# Minibinder mutations against a GST C-terminal domain-containing protein

The target was a GST C-terminal domain-containing protein from Alphaproteobacteria.

Target sequence: MNNGVYRAGFATTQQAYEDAFDQLFDALDTLEARLGRSRYLLGDRVTEADWRLFTTLVRFDAVYHGHFKTNLHRIEDYPNLSNYVRDLYQVAGVAETVSLWHIKQHYYVSQRTINPTQIVPKGGEPDFARAHDRDHVTLRAAG

Starting binder sequence: MSEEAIYEVLRVLDEFLSMNDPATKRQQLELLKINAERQGDEGDPEVIELFRKLAAEFGLEFDPDRFEFRRRQ

Backbone model:
Amino acid sequence: MNNGVYRAGFATTQQAYEDAFDQLFDALDTLEARLGRSRYLLGDRVTEADWRLFTTLVRFDAVYHGHFKTNLHRIEDYPNLSNYVRDLYQVAGVAETVSLWHIKQHYYVSQRTINPTQIVPKGGEPDFARAHDRDHVTLRAAG
Amino acid sequence: MSEEAIYEVLRVLDEFLSMNDPATKRQQLELLKINAERQGDEGDPEVIELFRKLAAEFGLEFDPDRFEFRRRQ
Repeated sequence: MNNGVYRAGFATTQQAYEDAFDQLFDALDTLEARLGRSRYLLGDRVTEADWRLFTTLVRFDAVYHGHFKTNLHRIEDYPNLSNYVRDLYQVAGVAETVSLWHIKQHYYVSQRTINPTQIVPKGGEPDFARAHDRDHVTLRAAG
Repeated sequence: MSEEAIYEVLRVLDEFLSMNDPATKRQQLELLKINAERQGDEGDPEVIELFRKLAAEFGLEFDPDRFEFRRRQ
């Protein structure tokens, strides 16, 4: 038996969807606040936790926002989360792991219960290569 | 905020957004490999064991001598 209550995109009742929606954005608000005080999730070094979050963040605006109806905010609306994803994207080798085209095709074409027309939205694609501000936490004072 | 609290928040995100999606898991494997290579952890027995377990979930094998994922044969 799958637990549809905890998945916004696969929710079959209004209440299950709204519960998932609220918990999701509470979690994102928590991470946004954390990343205002720390460059990476666990401190000054990139860890496995950051890469786990990264895979969610790169999919959010292109897929989750529209496809799962998790539409309160885009990641681009979060100053710290949006800059954090760009910081990680720009680590050598990482950009090559991200294809928004393949990501969008996967979700919008294969999940017919959610998207029966299989239409792939044209937008929702942030420019992950643009400049980020994550060095600012460590660059405010001349040392 | 403790490491435990951070992982609890990540678990919440996984439950609502990230299912056991093969494409996401494949990307996560590649990112973890990049991370281990950048930190010089290729020989760490704990890293090798983690990668073996992750590969098995995906129907793959992990080659610790080459530090690569490969198809099962």

All structures and binding effects here were computed, and only experiments could confirm them.

## Aspartate 21 to methionine, asparagine 35 to arginine

Against the target, the Met21/Arg35 mutant was predicted to perform worse than the running best, here the starting design. Asp21, in the loop between the binder's first two helices, had hydrogen-bonded to target His106 and Tyr107, while Asn35 in helix 2 bonded to target Trp51. Both replacements still touched these partners but formed no hydrogen bonds with them, a plausible reason for the loss.

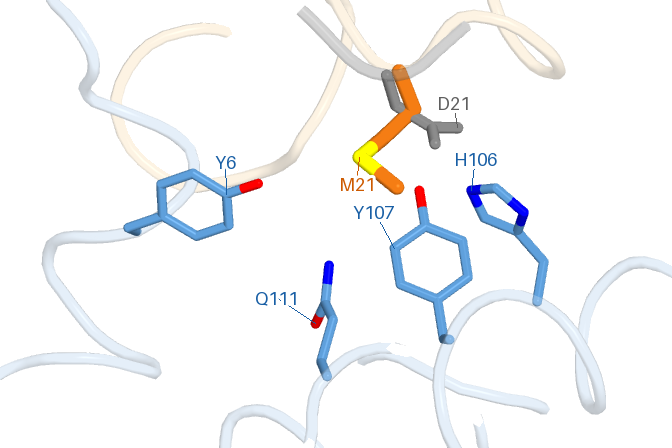
Aspartate 21 to methionine near target His106 and Tyr107, with the old side chain gray, the new one orange and target residues blue. Only one of the repeated predictions is pictured each time, with dashes for its possible hydrogen bonds; the text follows the consensus of the predictions, so the two can differ.

## Leucine 31 to proline, leucine 32 to phenylalanine

In the Pro31/Phe32 mutant, predicted recognition of the target was far poorer than in the running best. Binder Leu31 had nestled among target Trp51, Phe54, Val94 and Thr97; proline reached only the first two. Phe32 extended leucine's contact with target Glu48 to Trp51 and Arg52, and the binder shifted. Proline lacks a backbone amide hydrogen and may have distorted helix 2.

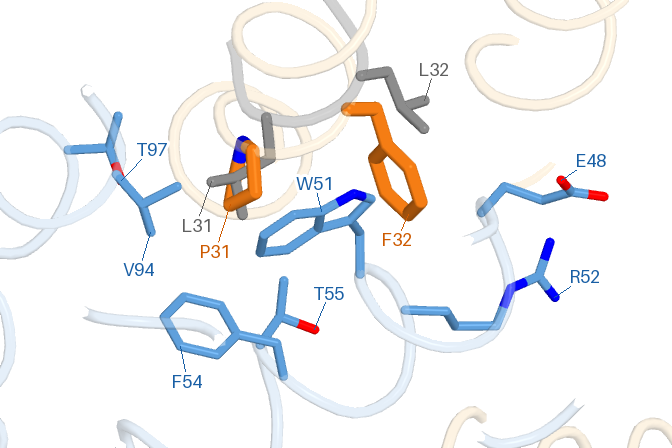
Leucine 31 to proline and leucine 32 to phenylalanine near target Glu48, Trp51 and Phe54.

## Leucine 13 to asparagine, glutamine 39 to asparagine

With Asn13 and Asn39, predicted binding weakened. Leu13 in binder helix 1 had rested on target Ala27 and Leu28, a nonpolar patch poorly suited to an amide. Asn13 met target Asn2 instead, and binder Leu17 lost target Leu24 and Phe60. Position 39 only grazed target Val46 in either form, making position 13 the likelier cause.

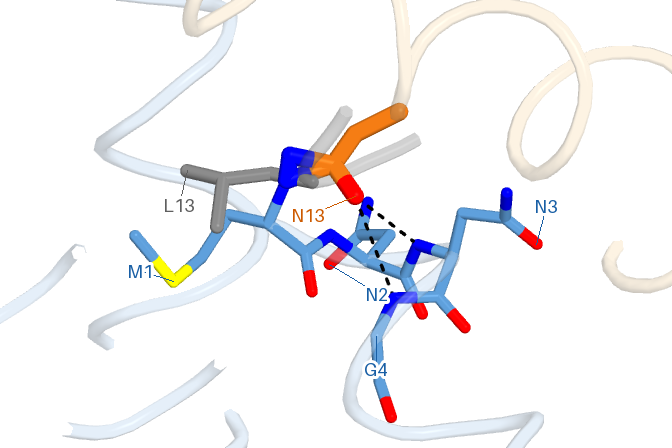
Leucine 13 to asparagine near target Asn2, with the old binder laid onto the new pose.

## Glutamate 15 to threonine, asparagine 35 to isoleucine

The binder bearing Thr15 and Ile35 was expected to stick to the target less well than the running best. Position 15 hardly met the target before or after. Ile35 lay against target Trp51, but its hydrocarbon side chain could not keep asparagine's hydrogen bond. Binder Asp21 also lost its bond to target Tyr107.

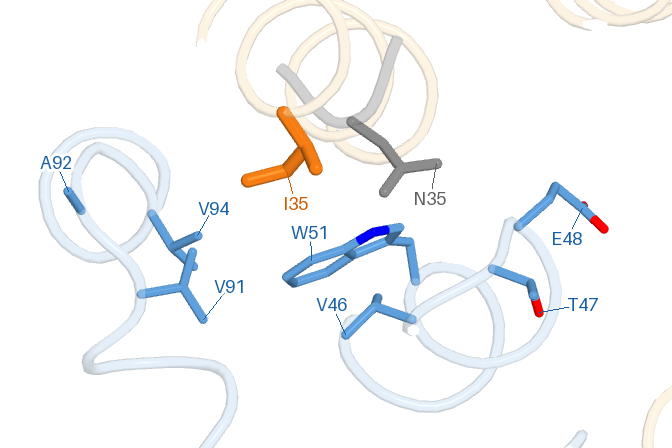
Asparagine 35 to isoleucine near target Val46 and Trp51.

## Glutamate 30 to glycine, glutamine 39 to serine

Against the target, the Gly30/Ser39 mutant performed about on par with the running best in the predictions. Glycine gave up a contact with target Thr97, and serine lost a faint one with target Val46. Binder Phe16 meanwhile gained a backbone hydrogen bond to target Ala8. The two original side chains apparently contributed little, unless that gain masked their loss.

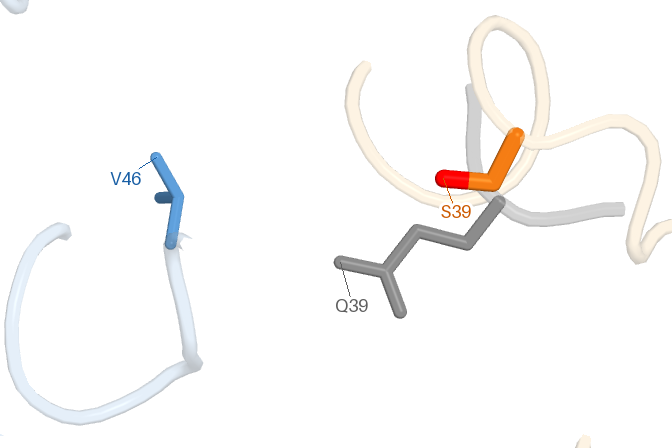
Glutamine 39 to serine near target Val46.

## Phenylalanine 16 to isoleucine, serine 18 to glycine

In the Ile16/Gly18 mutant, predicted recognition improved over the running best. Phe16 in helix 1 had touched target Tyr6, Ala20 and Gln23. Isoleucine traded Tyr6 for Leu24 and formed a backbone hydrogen bond with target Ala8, so the smaller, branched side chain may have fitted more snugly. Position 18 made no lasting contact, although glycine could have eased the turn into the loop. The pair was carried forward as the new running best.

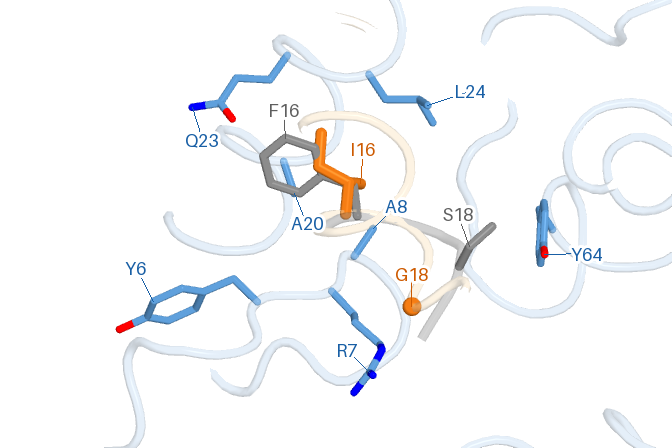
Phenylalanine 16 to isoleucine and serine 18 to glycine near target Ala8, Gln23 and Leu24.

## Glutamate 3 to leucine, threonine 24 to isoleucine

With Leu3 and Ile24, predicted binding weakened sharply. Thr24 in helix 2 had hydrogen-bonded to target Arg59. Isoleucine touched Arg59 and target Thr55 but had no hydroxyl to offer. Leu3 lost glutamate's contact with target Leu42, and the binder moved, rearranging the contacts of helix 1. Either mutation could have been responsible.

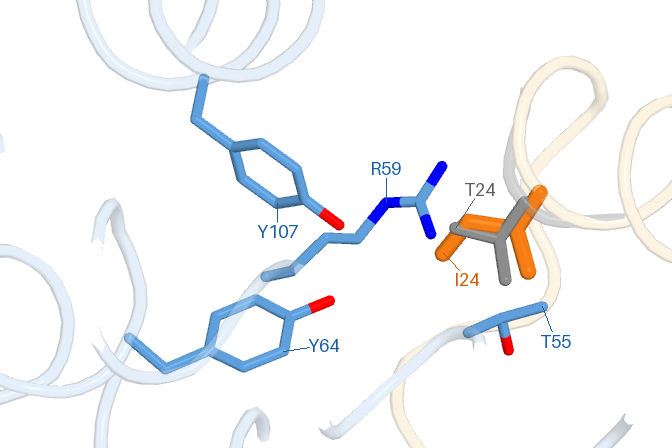
Threonine 24 to isoleucine near target Thr55 and Arg59.

## Alanine 23 to valine, leucine 31 to isoleucine

The binder bearing Val23 and Ile31 was predicted to hold the target less well than the running best. Val23 reached target His106, where alanine had only brushed target Arg59. Ile31 kept all of leucine's partners, yet binder Ile34 lost target Val94 and binder Asn35 lost its bond to target Trp51. Branching closer to the backbone may have nudged helix 2 out of place.

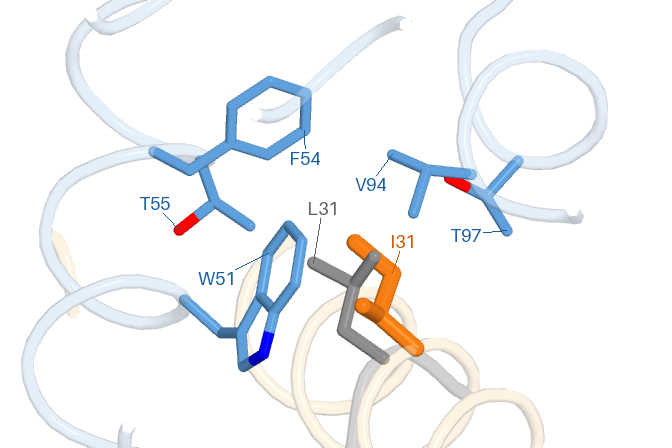
Leucine 31 to isoleucine among target Trp51, Phe54, Val94 and Thr97.

## Glutamate 3 to arginine, glutamine 27 to arginine

Against the target, the Arg3/Arg27 mutant was computed to perform far worse than the running best. It had no reliable bound arrangement, so its contacts could not be read. Gln27 in helix 2 had touched target Thr55 and hydrogen-bonded to Arg59 and to both the side chain and backbone of Thr97. A long, positive side chain beside Arg59 probably suited this site badly, though losing binder Glu3 from target Leu42 may also have mattered.

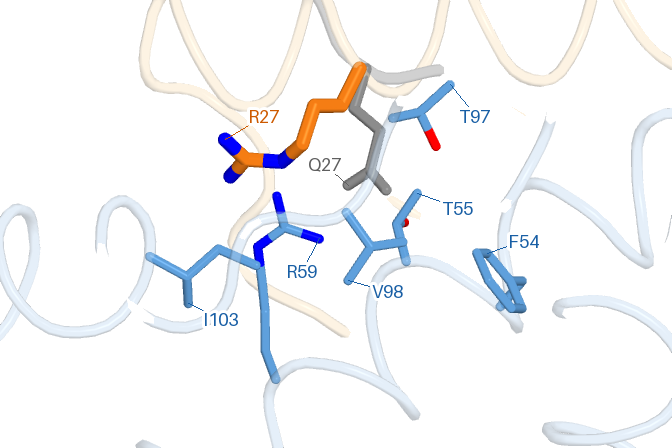
Glutamine 27 to arginine near target Arg59 and Thr97, with the mutant laid onto the earlier design's pose.

## Asparagine 20 to aspartate, leucine 50 to methionine

In the Asp20/Met50 mutant, modelled recognition was better than in the running best. Asn20 in the binder's loop had no steady partner, whereas the similarly sized but negative aspartate formed a salt bridge with target Arg7. Position 50 in helix 3 made no lasting target contact in either form. The salt bridge was the likelier source of the gain, and both mutations joined the running best.

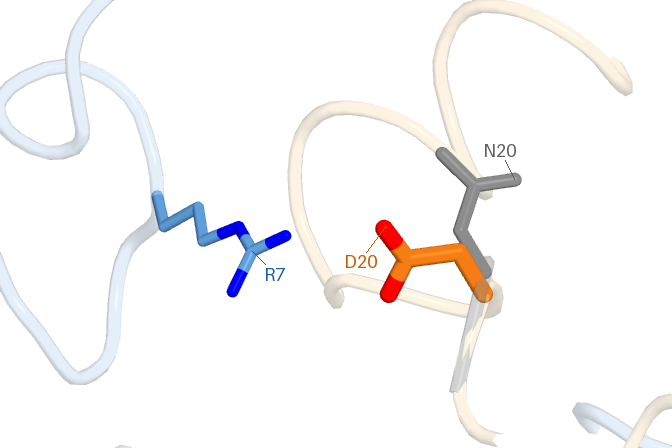
Asparagine 20 to aspartate beside target Arg7.

## Leucine 31 to isoleucine, leucine 32 to serine

With Ile31 and Ser32, predicted binding fell steeply. Ile31 kept target Trp51, Phe54 and Val94 and added Thr97, while Ser32 replaced leucine's packing against target Glu48 with a hydrogen bond. However, binder Gln28 lost target Thr55, and binder Ile34 again lost target Val94. The new contacts apparently did not repay the disturbance along helix 2.

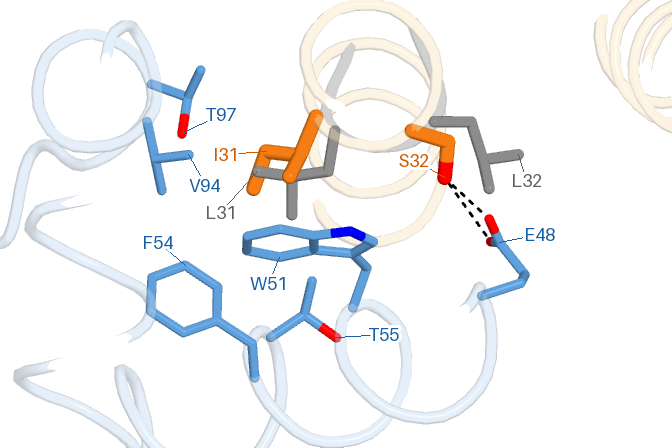
Leucine 31 to isoleucine and leucine 32 to serine near target Glu48, Trp51 and Val94.

## Isoleucine 6 to leucine, lysine 25 to phenylalanine

The binder bearing Leu6 and Phe25 was expected to stick far less well than the running best. Leu6 in helix 1 met target Leu41 and Leu42 just as isoleucine had, and position 25 had no steady partner before or after. Binder Met1 slipped off target Thr30, but the contacts did not explain so large a loss.

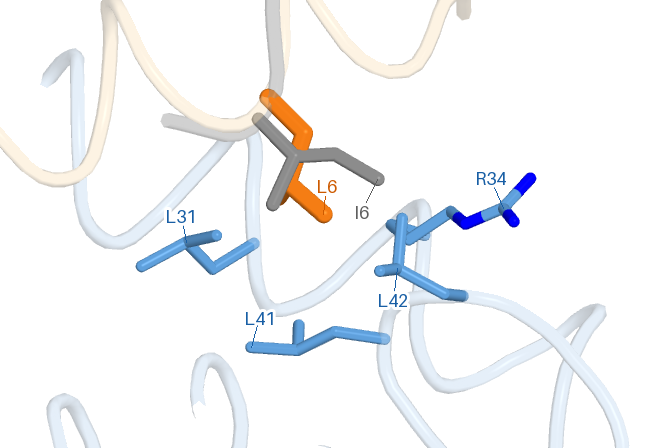
Isoleucine 6 to leucine near target Leu41 and Leu42.

## Glutamine 28 to arginine, leucine 31 to isoleucine

Against the target, the Arg28/Ile31 mutant fared far worse than the running best in the predictions. Gln28 had hydrogen-bonded to target Thr55; arginine instead lay against target Arg52, where the like charges probably repelled. Ile31 again added target Thr97, while binder Ile34 lost target Val94 and the bond from binder Asn35 to target Trp51 disappeared.

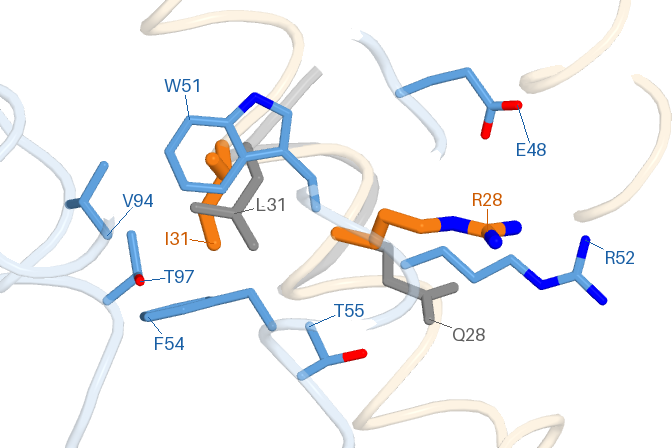
Glutamine 28 to arginine and leucine 31 to isoleucine near target Trp51, Arg52 and Thr55.

## Aspartate 14 to alanine, leucine 31 to isoleucine

In the Ala14/Ile31 mutant, predicted recognition was much poorer than in the running best. Alanine removed the salt bridge from Asp14 in helix 1 to target Arg52, and binder Met19 left target Thr55 and Tyr64. Ile31 made the same contacts as before. Every mutant carrying it had lost ground, which cast suspicion on isoleucine, although it was never tested alone.

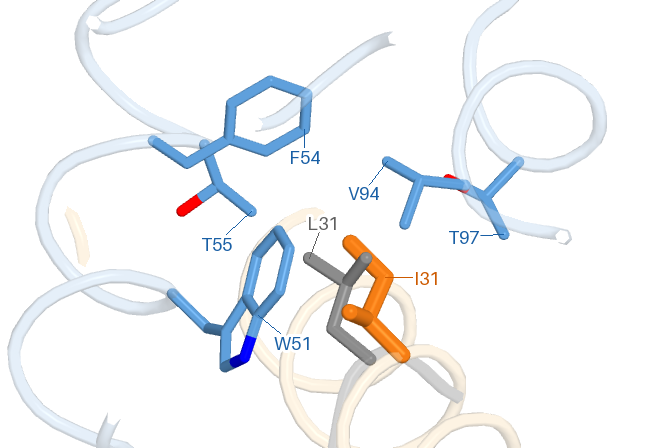
Leucine 31 to isoleucine beside target Trp51, Phe54 and Thr97.

## Glutamine 28 to leucine, arginine 38 to asparagine

With Leu28 and Asn38, predicted binding held roughly steady, and the running best stayed unchanged. Leucine exchanged glutamine's bond to target Thr55 for packing against Trp51 and Arg52. Asn38 traded arginine's contact with target Val91 for a hydrogen bond to the backbone of Ala92. The salt bridge from binder Asp14 to target Arg52 also vanished, suggesting that new contacts could offset it.

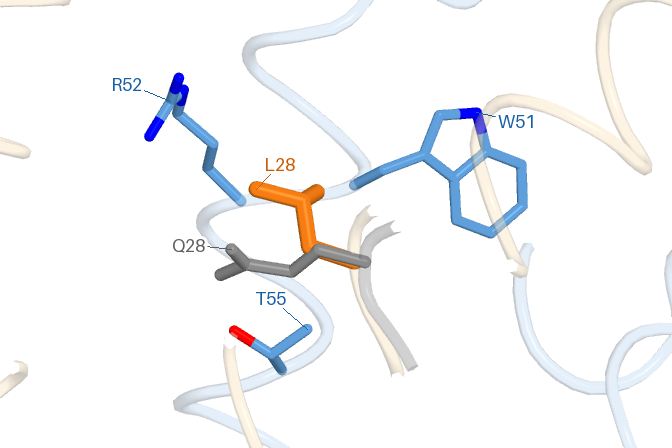
Glutamine 28 to leucine near target Trp51, Arg52 and Thr55.

## Lysine 25 to phenylalanine, asparagine 35 to glutamine

The binder bearing Phe25 and Gln35 was predicted to bind more weakly than the running best. Phe25 again found no partner. Gln35 kept the hydrogen bond to target Trp51 and added one to the backbone of Val46, but binder Glu30 and Ile34 lost target Thr97 and Val94, respectively. The longer amide may have displaced helix 2, or Phe25 may have carried its own cost.

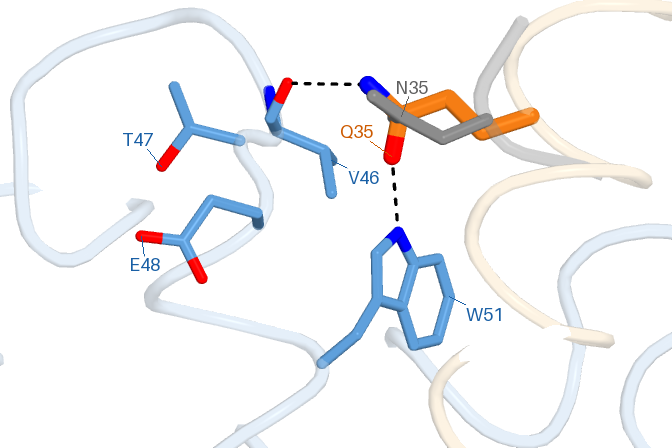
Asparagine 35 to glutamine near target Val46 and Trp51.

## Aspartate 14 to glutamine, glutamine 27 to aspartate

Against the target, the Gln14/Asp27 mutant was predicted to do far worse than the running best. Neutral Gln14 lost the salt bridge to target Arg52 and scarcely reached it. Asp27 gained a salt bridge with target Arg59 but gave up glutamine's contacts with Thr55 and Thr97. Aspartate is shorter and its carboxylate cannot donate hydrogen bonds, so matching the charge was probably not enough.

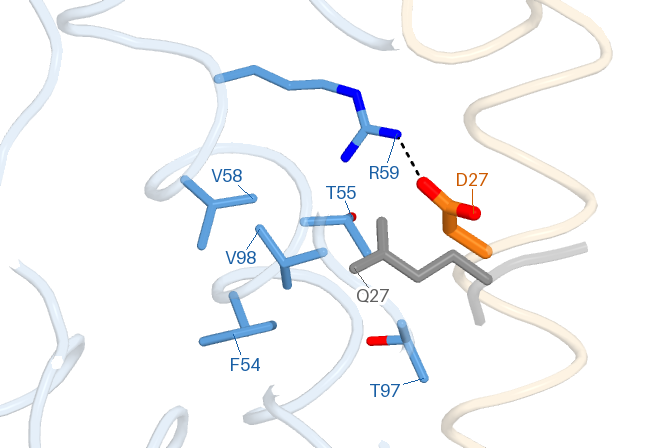
Glutamine 27 to aspartate near target Thr55, Arg59 and Thr97.

## Leucine 10 to alanine, glutamine 27 to aspartate

In the Ala10/Asp27 mutant, computed recognition was far poorer than in the running best. Leu10 in helix 1 had filled the space among target Leu41, Ala49, Arg52 and Leu53. Alanine held none of them, and the binder shifted. Asp27 again kept only a salt bridge to target Arg59. Both mutations removed extensive contacts, so their effects could not be separated.

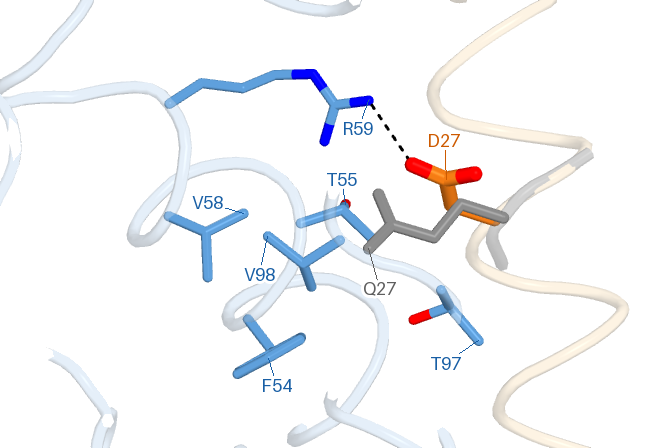
Glutamine 27 to aspartate beside target Phe54, Arg59 and Thr97.

## Aspartate 14 to proline, asparagine 35 to serine

With Pro14 and Ser35, predicted binding declined. Proline removed the salt bridge to target Arg52 and may have strained helix 1, where binder Val9 lost target Ala27. Ser35 preserved both the packing and the hydrogen bond with target Trp51, which pointed to position 14 as the likelier cause.

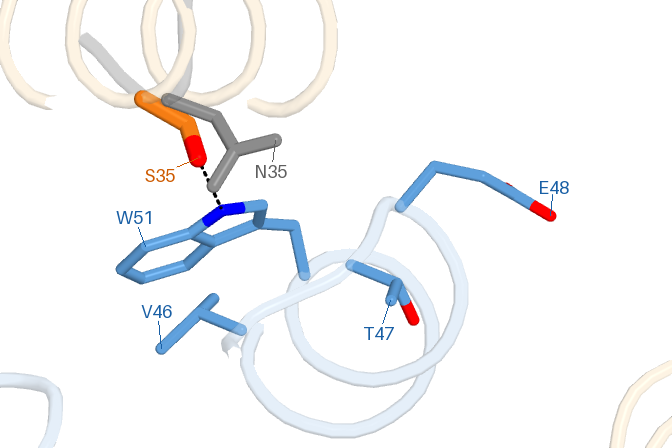
Asparagine 35 to serine beside target Trp51.

## The resulting design and the target's preferences

The best design overall combined phenylalanine 16 to isoleucine, serine 18 to glycine, asparagine 20 to aspartate and leucine 50 to methionine. It was predicted to bind far better than the starting design, with a confidently modelled interface.

Final binder sequence: MSEEAIYEVLRVLDEILGMDDPATKRQQLELLKINAERQGDEGDPEVIEMFRKLAAEFGLEFDPDRFEFRRRQ

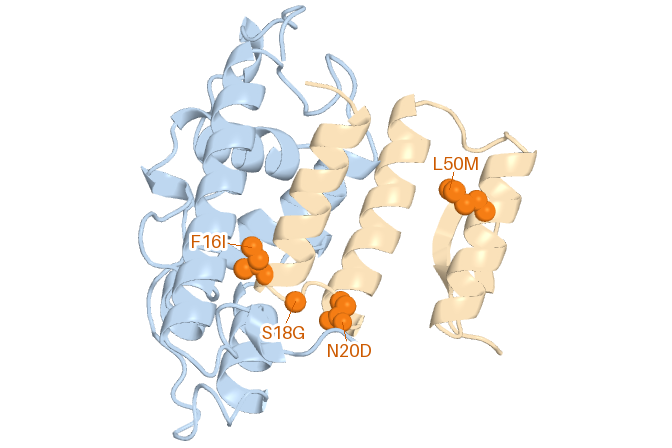
The whole final complex, with the target pale blue, the binder pale orange and side chains that differ from the start as orange spheres.

The predictions favored a nonpolar face on binder helix 1: Ile6 against target Leu41 and Leu42, Leu10 against Ala49 and Leu53, Leu13 against Ala27 and Leu28, and Ile16 against Gln23 and Leu24. On helix 2, they favored leucine at position 31, among target Trp51, Phe54 and Val94.

Around this packing, they favored well-placed polar groups. Binder Asp14 and Asp20 paired with target Arg52 and Arg7, and binder Asp21 bonded to target Tyr107. Binder Thr24 offered a hydroxyl to target Arg59, binder Gln27 spanned target Arg59 and Thr97, and binder Asn35 bonded to target Trp51. Binder positions 30, 38 and 39 seemed more forgiving, and position 28 accepted leucine.

Because mutations came in pairs, each preference remained an inference. The predictions argued against proline within the binder's helices, arginine facing the target's arginines, small or polar replacements for the interface leucines, and aspartate at position 27. They also discouraged isoleucine at position 31 and phenylalanine at position 25, and they favored checking what a mutation did to its neighbors' contacts as well as its own.